# Fitting a helical minibinder to MutT4, side chain by side chain

This site on the bacterial putative mutator protein MutT4 poses a problem of mixed chemistry. Its strands and loops put arginines beside tyrosines, leucines and a phenylalanine, so a binder has to cover nonpolar surface while leaving charged and polar groups with either a partner or access to water.

Target sequence: MDADASLPVKGPGAPRRDHSAGGLVVRDSEVLLISTLGGRRWQLPKGHLEPGETPEQAAVREVREETGVTGRILAPLPAIEYRYRERGRLLVDKRVDFFLLAYEEGNELDFDPREVYRAAWFPWDEALSRITFENERRVVRAARKLLDRLAAGEPAGEER

Starting minibinder, 74 residues: MNEEYRRELRALVAALVDIVRSFLAKARRNGGPSPEAIAAFKSEIAGAMQQHEFGASELPEVMAAVRAKLRAEQ

The predicted pose of the binder on its target:
Amino acid sequence: MDADASLPVKGPGAPRRDHSAGGLVVRDSEVLLISTLGGRRWQLPKGHLEPGETPEQAAVREVREETGVTGRILAPLPAIEYRYRERGRLLVDKRVDFFLLAYEEGNELDFDPREVYRAAWFPWDEALSRITFENERRVVRAARKLLDRLAAGEPAGEER
Amino acid sequence: MNEEYRRELRALVAALVDIVRSFLAKARRNGGPSPEAIAAFKSEIAGAMQQHEFGASELPEVMAAVRAKLRAEQ
């Protein structure tokens, strides 16, 4: 065993990590969004990773929990990363991994009203106009571009 | 107005007030803000907005509330 008794040590003031994952489910020419705060915000479904989950597992689970919809991973999408400060002092590094999901089953009317106000499908252009957050709009645009490339017969976008 | 929205807005405004106060205090001690302090300030504002899930288009209204609170509290 190559076990070192020393683990990476989180020093005083080291940023805490906050990791979430979410998904953009596509069905036909529509995408699935959630809204919160009585419809004032529209966003992609996402939530925190649970212990032992991969980001992919968390994305599928969070989408199902929030929207009632099950999707299958097609590809990764750009992540969102930022740093924030909890109440005065503690730095937190936040990452949200996003994935493109193909719709498989479920009904968005089975959304969880304890977590979201509504879940609904929108055509791409309407989804882009409704989404509250610019960084999530960028994720949706990247997904649309990727699907257009796949429909044209191009490989999923890892070529440099 | 949605009570959850108001609670989140109040939390965001409180966080931004703290960021502004810290920035101004540091600038006063140092005879003005350094480029590094300005960059850190902008980053902290953006991070708070993102964490509280407020969009960039809401920033002018949010900052108006921040300014009003700073004036009221000195």
């Amino acid at each position: 065993m190559d076990a070192d008794a020393s683990l990476p040590v989180k020093g005083p003031g080291a940023p805490r990590r906050d990791h979430s994952a979410g998904g953009l489910v596509v069905r036909d020419s529509e995408v699935l969004l959630i809204s919160t705060l009585g419809g004032r915000r529209w966003q992609l479904p996402k939530g925190h990773l649970e212990p032992g989950e991969t980001p992919e597992q968390a994305a599928v689970r969070e989408v199902r929990e929030e929207t009632g919809v099950t999707g299958r991973i097609l590809a990764p999408l750009p992540a969102i990363e930022y740093r924030y400060r909890e109440r005065g002092r503690l730095l937190v590094d936040k990452r949200v991994d996003f994935f493109l999901l193909a719709y498989e089953e479920g009904n968005e009317l089975d959304f969880d009203p304890r977590e979201v106000y509504r879940a609904a499908w929108f055509p791409w252009d309407e989804a882009l106009s409704r989404i509250t957050f610019e960084n999530e709009r960028r994720v949706v645009r990247a997904a649309r571009k990727l699907l257009d490339r796949l429909a044209a017969g191009e490989p999923a976008g890892e070529e440099r | 107005m949605n009570e959850e929205y108001r609670r989140e807005l109040r939390a965001l405004v409180a966080a931004l007030v703290d960021i502004v106060r810290s920035f101004l205090a540091k600038a006063r001690r140092n005879g003005g803000p350094s480029p590094e302090a300005i960059a850190a300030f902008k980053s902290e504002i953006a991070g708070a907005m993102q964490q509280h899930e407020f969009g960039a288009s809401e920033l002018p209204e949010v900052m108006a509330a921040v300014r009003a609170k700073l004036r009221a509290e000195q």

All structures and binding outcomes here are computational predictions, not measured results. Each mutant is compared with the working design, meaning the best one so far. Target residues are always labelled as such, and all others belong to the binder.

At the start, Glu4 and Tyr5 in helix 1 lie against target Leu37. In helix 2, Glu44 pairs with target Arg85, while Gln50 and Gln51 hydrogen bond to target Asn135 and Tyr82, respectively. In the loop that follows, Glu53 reaches target Arg41, Lys46 and Phe133.

## Helix 1 and the loop beside target Arg41

The first mutant combines Glu8 to Asp in helix 1 with Glu53 to Asp in the loop, and it ranks worse. Glu8 has no stable partner, but Glu53 forms salt bridges with target Arg41 and Lys46, makes a backbone hydrogen bond with that arginine, and rests on target Phe133. The mutant cannot be placed reliably on the target. Aspartate keeps the charge but may lack the reach needed at position 53, although neither edit is tested alone.

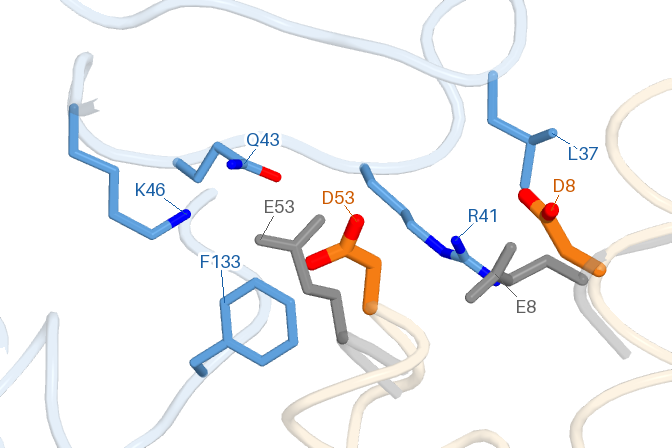
Glu53 to Asp and Glu8 to Asp near target Leu37, Arg41, Lys46 and Phe133, with old side chains in gray, new ones in orange and target residues in blue. In every panel, a dashed line is a polar contact in that particular model; a bond that most other predictions lack is treated as absent in the text.

Glu8 to Leu together with Phe54 to Leu is predicted to impair binding. Glu8 holds nothing steadily, and Phe54, in the loop, only grazes target Arg41 and Phe133. No dependable binding geometry emerges for the mutant, and such sparse contacts do not explain why.

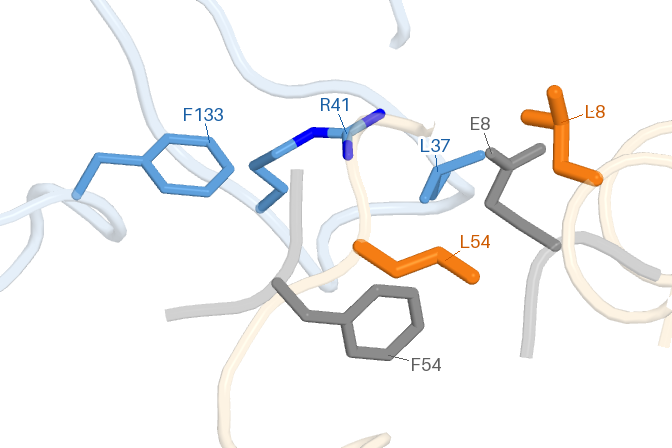
Phe54 to Leu and Glu8 to Leu, with target Leu37, Arg41 and Phe133.

Glu53 to Trp is disfavored by the calculation. An indole cannot replace the glutamate's salt bridges, and its bulk may be awkward between target Arg41 and Phe133. The mutant's placement is uncertain, so this result alone cannot separate charge from shape.

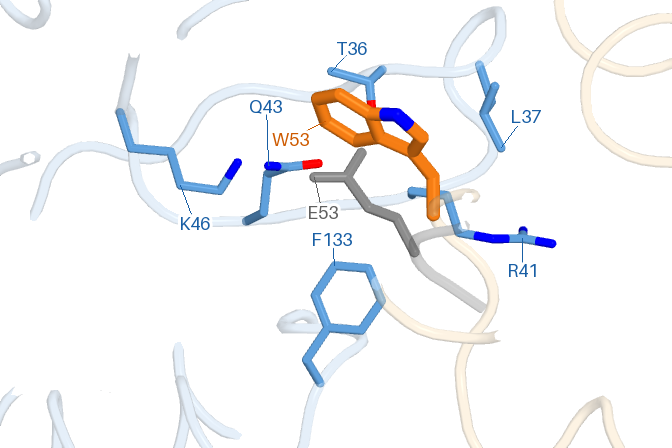
Glu53 to Trp among target Thr36, Leu37, Arg41, Gln43, Lys46 and Phe133.

## Helix 2 along the target's tyrosine strand

With Gly47 to Ile and Phe54 to Leu, the binder ranks far worse. Gly47 in helix 2 sits just within reach of target Tyr82, Arg83 and Tyr84, and the mutant has no convincing docked arrangement. A branched side chain could hold the helix away from this strand, but the loop edit may also contribute.

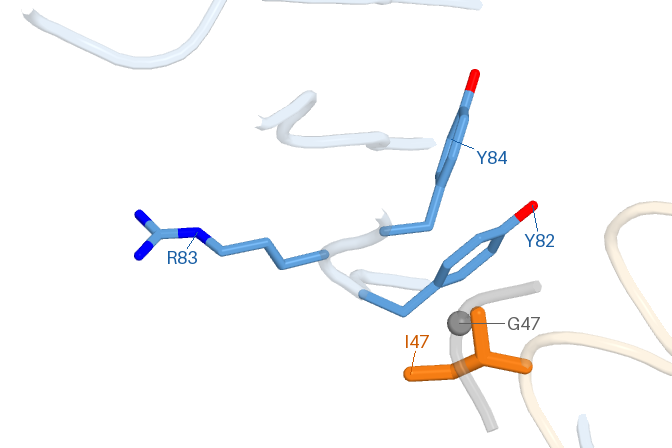
Gly47 to Ile opposite target Tyr82, Arg83 and Tyr84.

With Gly47 to Glu on its own, the mutant is predicted to bind much more weakly. An acid near target Arg83 looks reasonable on paper, yet the glycine's light contact gives way to a complex that cannot be modelled with confidence. The likely reason is space: glycine lets a helix approach more closely than any residue with a side chain. The starting sequence remains the working design.

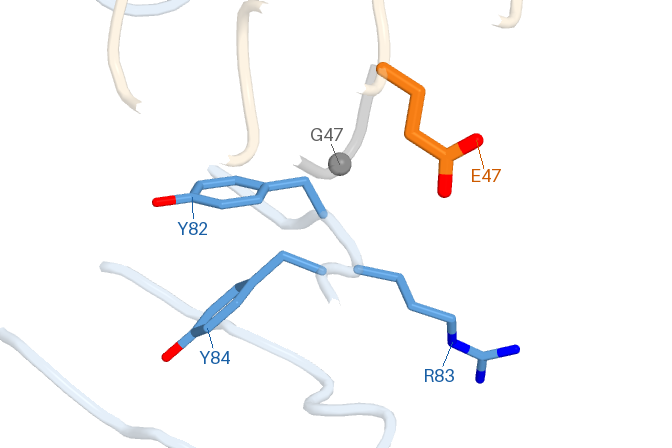
Gly47 to Glu beside target Tyr82, Arg83 and Tyr84.

## The loop over target Thr132 and Phe133

Gly55 to Pro is predicted to improve binding greatly. Where the glycine merely brushes target Thr132 and Phe133, the proline ring packs against both, and Asn2 gains a hydrogen bond to the backbone of target Leu37. Proline adds nonpolar surface and restricts the backbone, so it plausibly both fills the patch and lowers the cost of ordering the loop. This mutant becomes the working design.

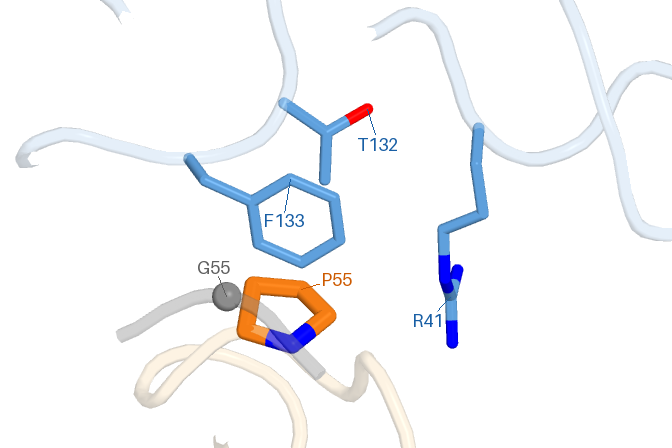
Gly55 to Pro with target Arg41, Thr132 and Phe133.

## The helices facing target Arg85 and Leu37

Glu44 to Phe, in helix 2, ranks worse. The salt bridge to target Arg85 disappears and the binder is modelled in a different position, with Phe44 against target Leu74, Leu100, Leu146, Leu147 and Leu150. An exposed aromatic ring may suit that competing greasy patch better than it suits the original site.

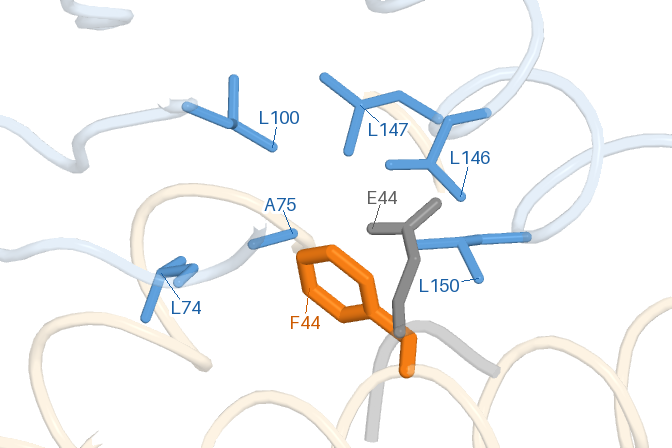
Glu44 to Phe near target Leu74, Leu100, Leu146, Leu147 and Leu150, with the old binder laid onto the new pose.

The calculation favors Glu4 to Ala, near the start of helix 1. Both side chains touch target Leu37, while Glu53 trades its salt bridge with target Lys46 for a hydrogen bond to target Thr36. A small, helix-friendly methyl group is probably a better neighbor for leucine than a carboxylate, though the shift in the loop could matter too. Ala4 is carried forward.

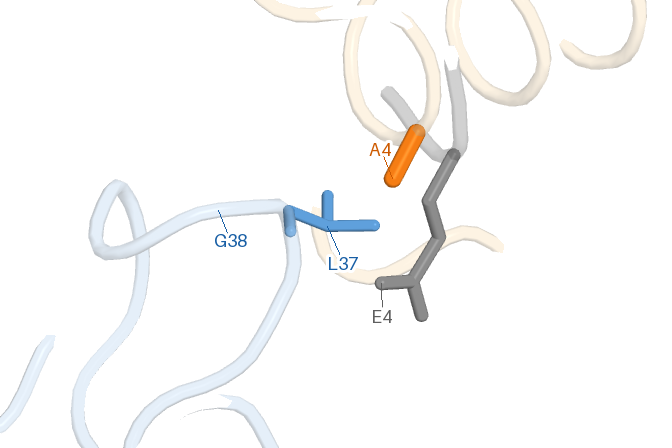
Glu4 to Ala next to target Leu37 and Gly38.

The mutant pairing Ile19 to Leu with Glu44 to Leu is predicted to bind more tightly. In helix 1, Leu19 reaches target Arg85, where isoleucine has no lasting contact. Leu44 gives up the salt bridge to that arginine and settles against target Arg83, Tyr84 and Leu91. Arginine's hydrocarbon stem is useful packing surface, which may be why leucines suit this apparently charged patch. Neither edit can be credited alone, and both join the working design.

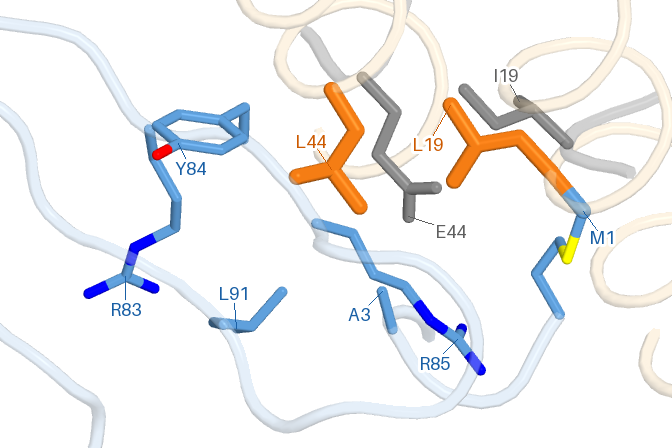
Glu44 to Leu and Ile19 to Leu, with target Arg83, Tyr84, Arg85 and Leu91.

## Around target Tyr82, Tyr84 and Arg85

Leu19 to Ile plus Gly47 to Lys is strongly disfavored by the calculation. The edits remove the leucine that meets target Arg85 and put a long, charged side chain where helix 2 skims the target strand. No reliable complex results. Crowding at position 47 would fit the isoleucine and glutamate mutants as well, although the reversion at position 19 may add to the loss.

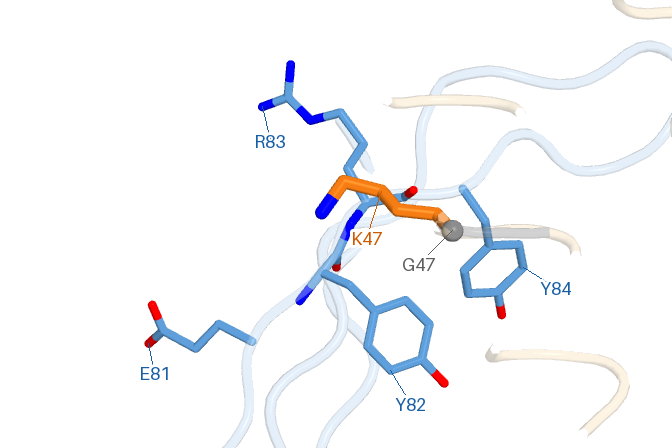
Gly47 to Lys near target Glu81, Tyr82, Arg83 and Tyr84, with the mutant laid onto the earlier design's pose.

Tyr5 to Phe with Gln51 to Tyr ranks far worse. In the working design, Tyr5 lies on target Leu37 and Arg40, while Gln51 hydrogen bonds to target Tyr82 and leans on target Tyr84. The mutant docks differently, leaving Phe5 without a regular partner and Tyr51 against target Glu56, Ile73, Ala75 and Pro76. Either the missing hydroxyl or the loss of the amide at position 51 could upset the original fit.

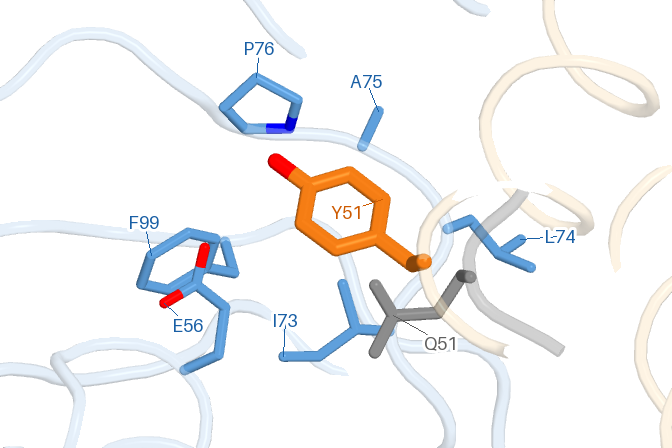
Gln51 to Tyr near target Glu56, Ile73, Ala75 and Pro76, with the old binder superimposed on the new pose.

Leu19 to Tyr leaves predicted binding about the same. Tyrosine keeps the packing on target Arg85 and adds a hydrogen bond to its backbone, but Tyr5 loses touch with target Leu37, and Leu44 with target Leu91. The gain and losses may cancel, and Leu19 stays.

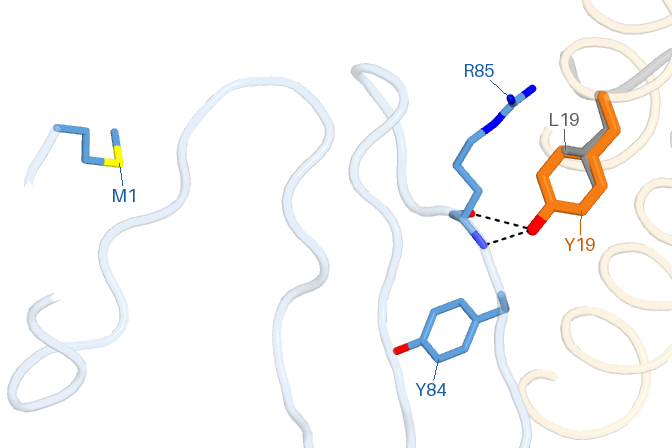
Leu19 to Tyr with target Met1, Tyr84 and Arg85.

Gln51 to Met is predicted to impair binding severely. Methionine is similar in length but lacks the amide that hydrogen bonds to target Tyr82, and the mutant finds no well-defined position. Because this edit stands alone, it suggests that the spot beside target Tyr82 and Tyr84 needs polar chemistry as well as filling.

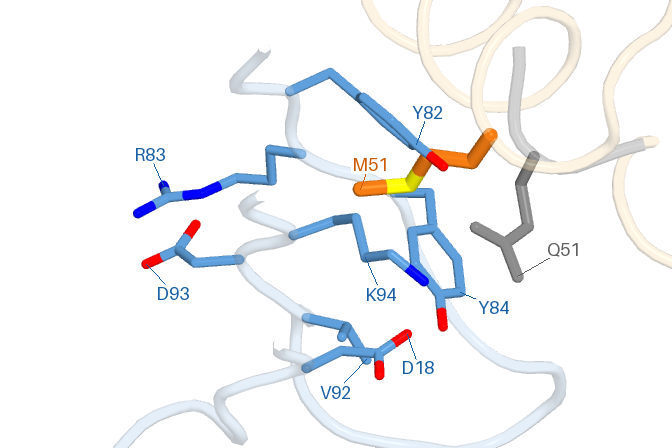
Gln51 to Met near target Asp18, Tyr82, Tyr84 and Lys94, with the mutant placed in the earlier design's pose.

## The loop and the face of helix 2

Phe54 to Leu, now by itself, ranks far worse. Either residue makes only glancing contact with target Leu37, Arg41 and Phe133, but the surroundings change. His52 and Glu53 gain interactions with target Arg41, while Glu58 in helix 3 loses its salt bridge to it. Ala4 also leaves target Leu37, and Glu53 loses its hydrogen bond to target Thr36. The phenyl ring may therefore act as a brace that positions its neighbors.

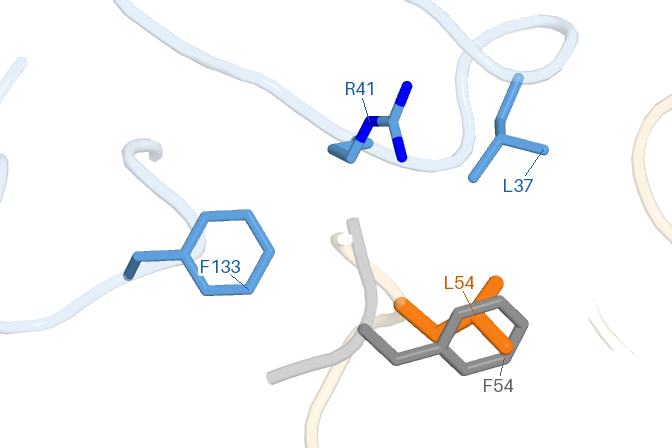
Phe54 to Leu beside target Leu37, Arg41 and Phe133.

Combining Leu44 to Trp with Gln51 to Pro gives a mutant predicted to bind far more weakly. It replaces both the leucine on target Arg83, Tyr84 and Leu91 and the amide bonded to target Tyr82, and no trustworthy placement is found. Proline may distort helix 2 and tryptophan may be too large, but their effects cannot be separated.

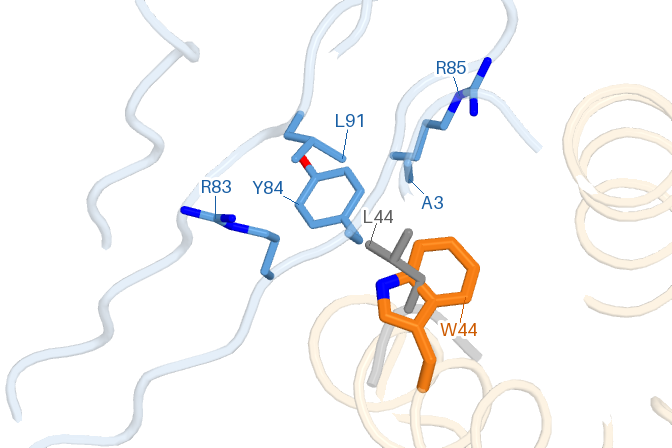
Leu44 to Trp near target Arg83, Tyr84, Arg85 and Leu91, with the mutant overlaid on the earlier design's pose.

## Along helix 1

Leu24 to Val makes no appreciable difference to the ranking. Neither residue is in sustained contact with the target, so the smaller side chain has little interface to disturb. The working design keeps Leu24.

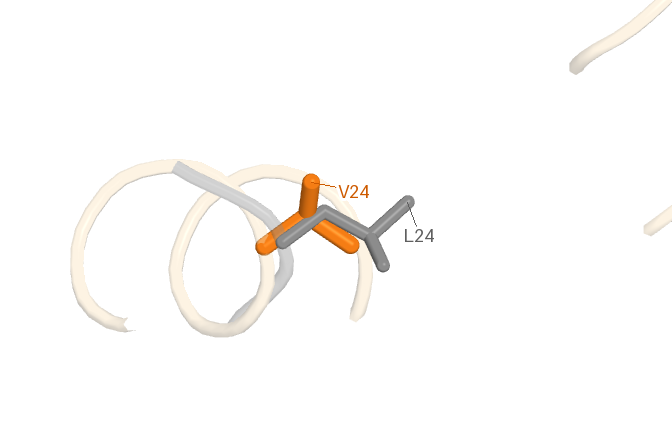
Leu24 to Val, with no target residue close enough to be drawn.

Glu8 to His is neither favored nor disfavored by the calculation. In the working design Glu8 now rests against target Leu37, and histidine does the same, which suggests that this contact does not depend on a negative charge. Glu8 is retained.

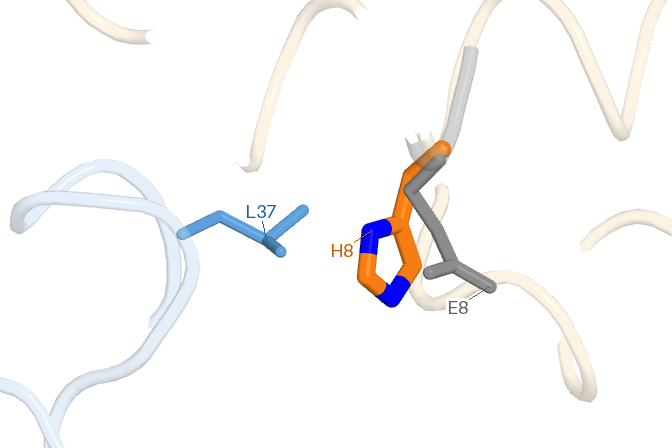
Glu8 to His next to target Leu37.

Lys26 to Arg ranks about level with the working design. The positive charge is conserved and neither side chain engages the target consistently. The edit is not carried forward.

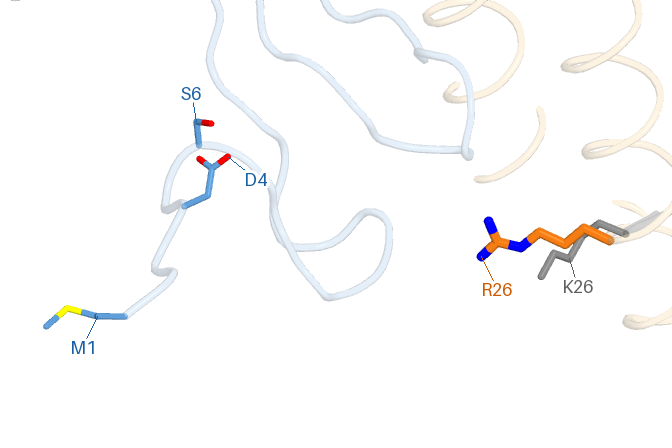
Lys26 to Arg with target Met1, Asp4 and Ser6.

## The loop beside target Thr36 and Gln43

With Glu53 to Leu, predicted binding is essentially unchanged. Glu53 by now hydrogen bonds to target Thr36 and Gln43. Leucine gives up those bonds, keeps the packing on target Leu37 and the backbone hydrogen bond with target Arg41, and adds contact with target Phe133. Meanwhile, Tyr5 slips off target Leu37. Nonpolar packing appears to compensate for the lost polar contacts, so an acid is not required in this background. Glu53 stays.

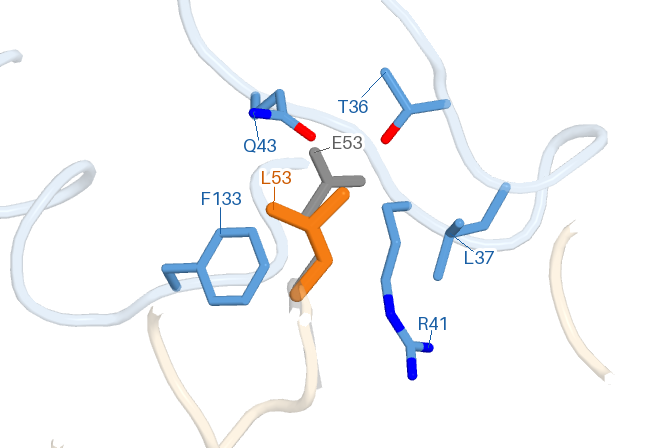
Glu53 to Leu among target Thr36, Leu37, Arg41, Gln43 and Phe133.

## The whole interface

The best design overall carries Glu4 to Ala, Ile19 to Leu, Glu44 to Leu and Gly55 to Pro. It ranks far better than the start, and its interface is predicted with confidence.

Final sequence: MNEAYRRELRALVAALVDLVRSFLAKARRNGGPSPEAIAAFKSLIAGAMQQHEFPASELPEVMAAVRAKLRAEQ

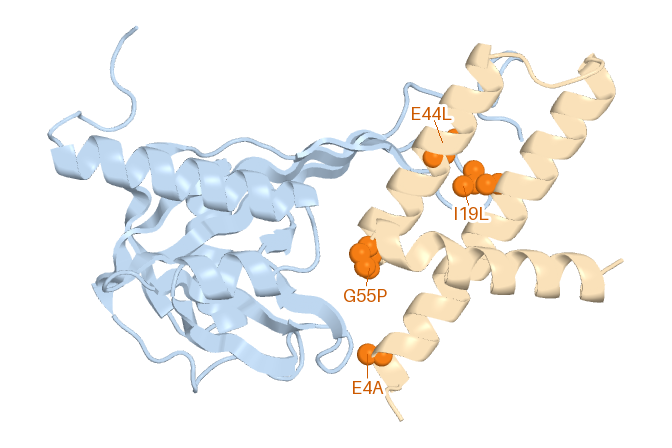
The final complex, with the target in pale blue, the binder in pale orange and side chains that differ from the start as orange spheres.

The predictions favor a polar center flanked by compact nonpolar contacts. At the center, Gln50 and Gln51 hydrogen bond to target Asn135 and Tyr82, although only Gln51 is tested by edits, and Gly47 appears to let helix 2 lie close. On one flank, the favored residues are Pro55 on target Thr132 and Phe133, Ala4 on target Leu37, and Phe54 as a probable support for the loop. On the other, Leu19 and Leu44 are favored as a pair, covering target Arg83, Tyr84, Arg85 and Leu91.

There is some latitude in the final design, where the calculation accepts histidine at position 8, tyrosine at 19 or leucine at 53. The predictions argue against a sizeable side chain at 47, losing the amide at 51, trading the ring at 54 for leucine, and placing large aromatics at 44 or 53.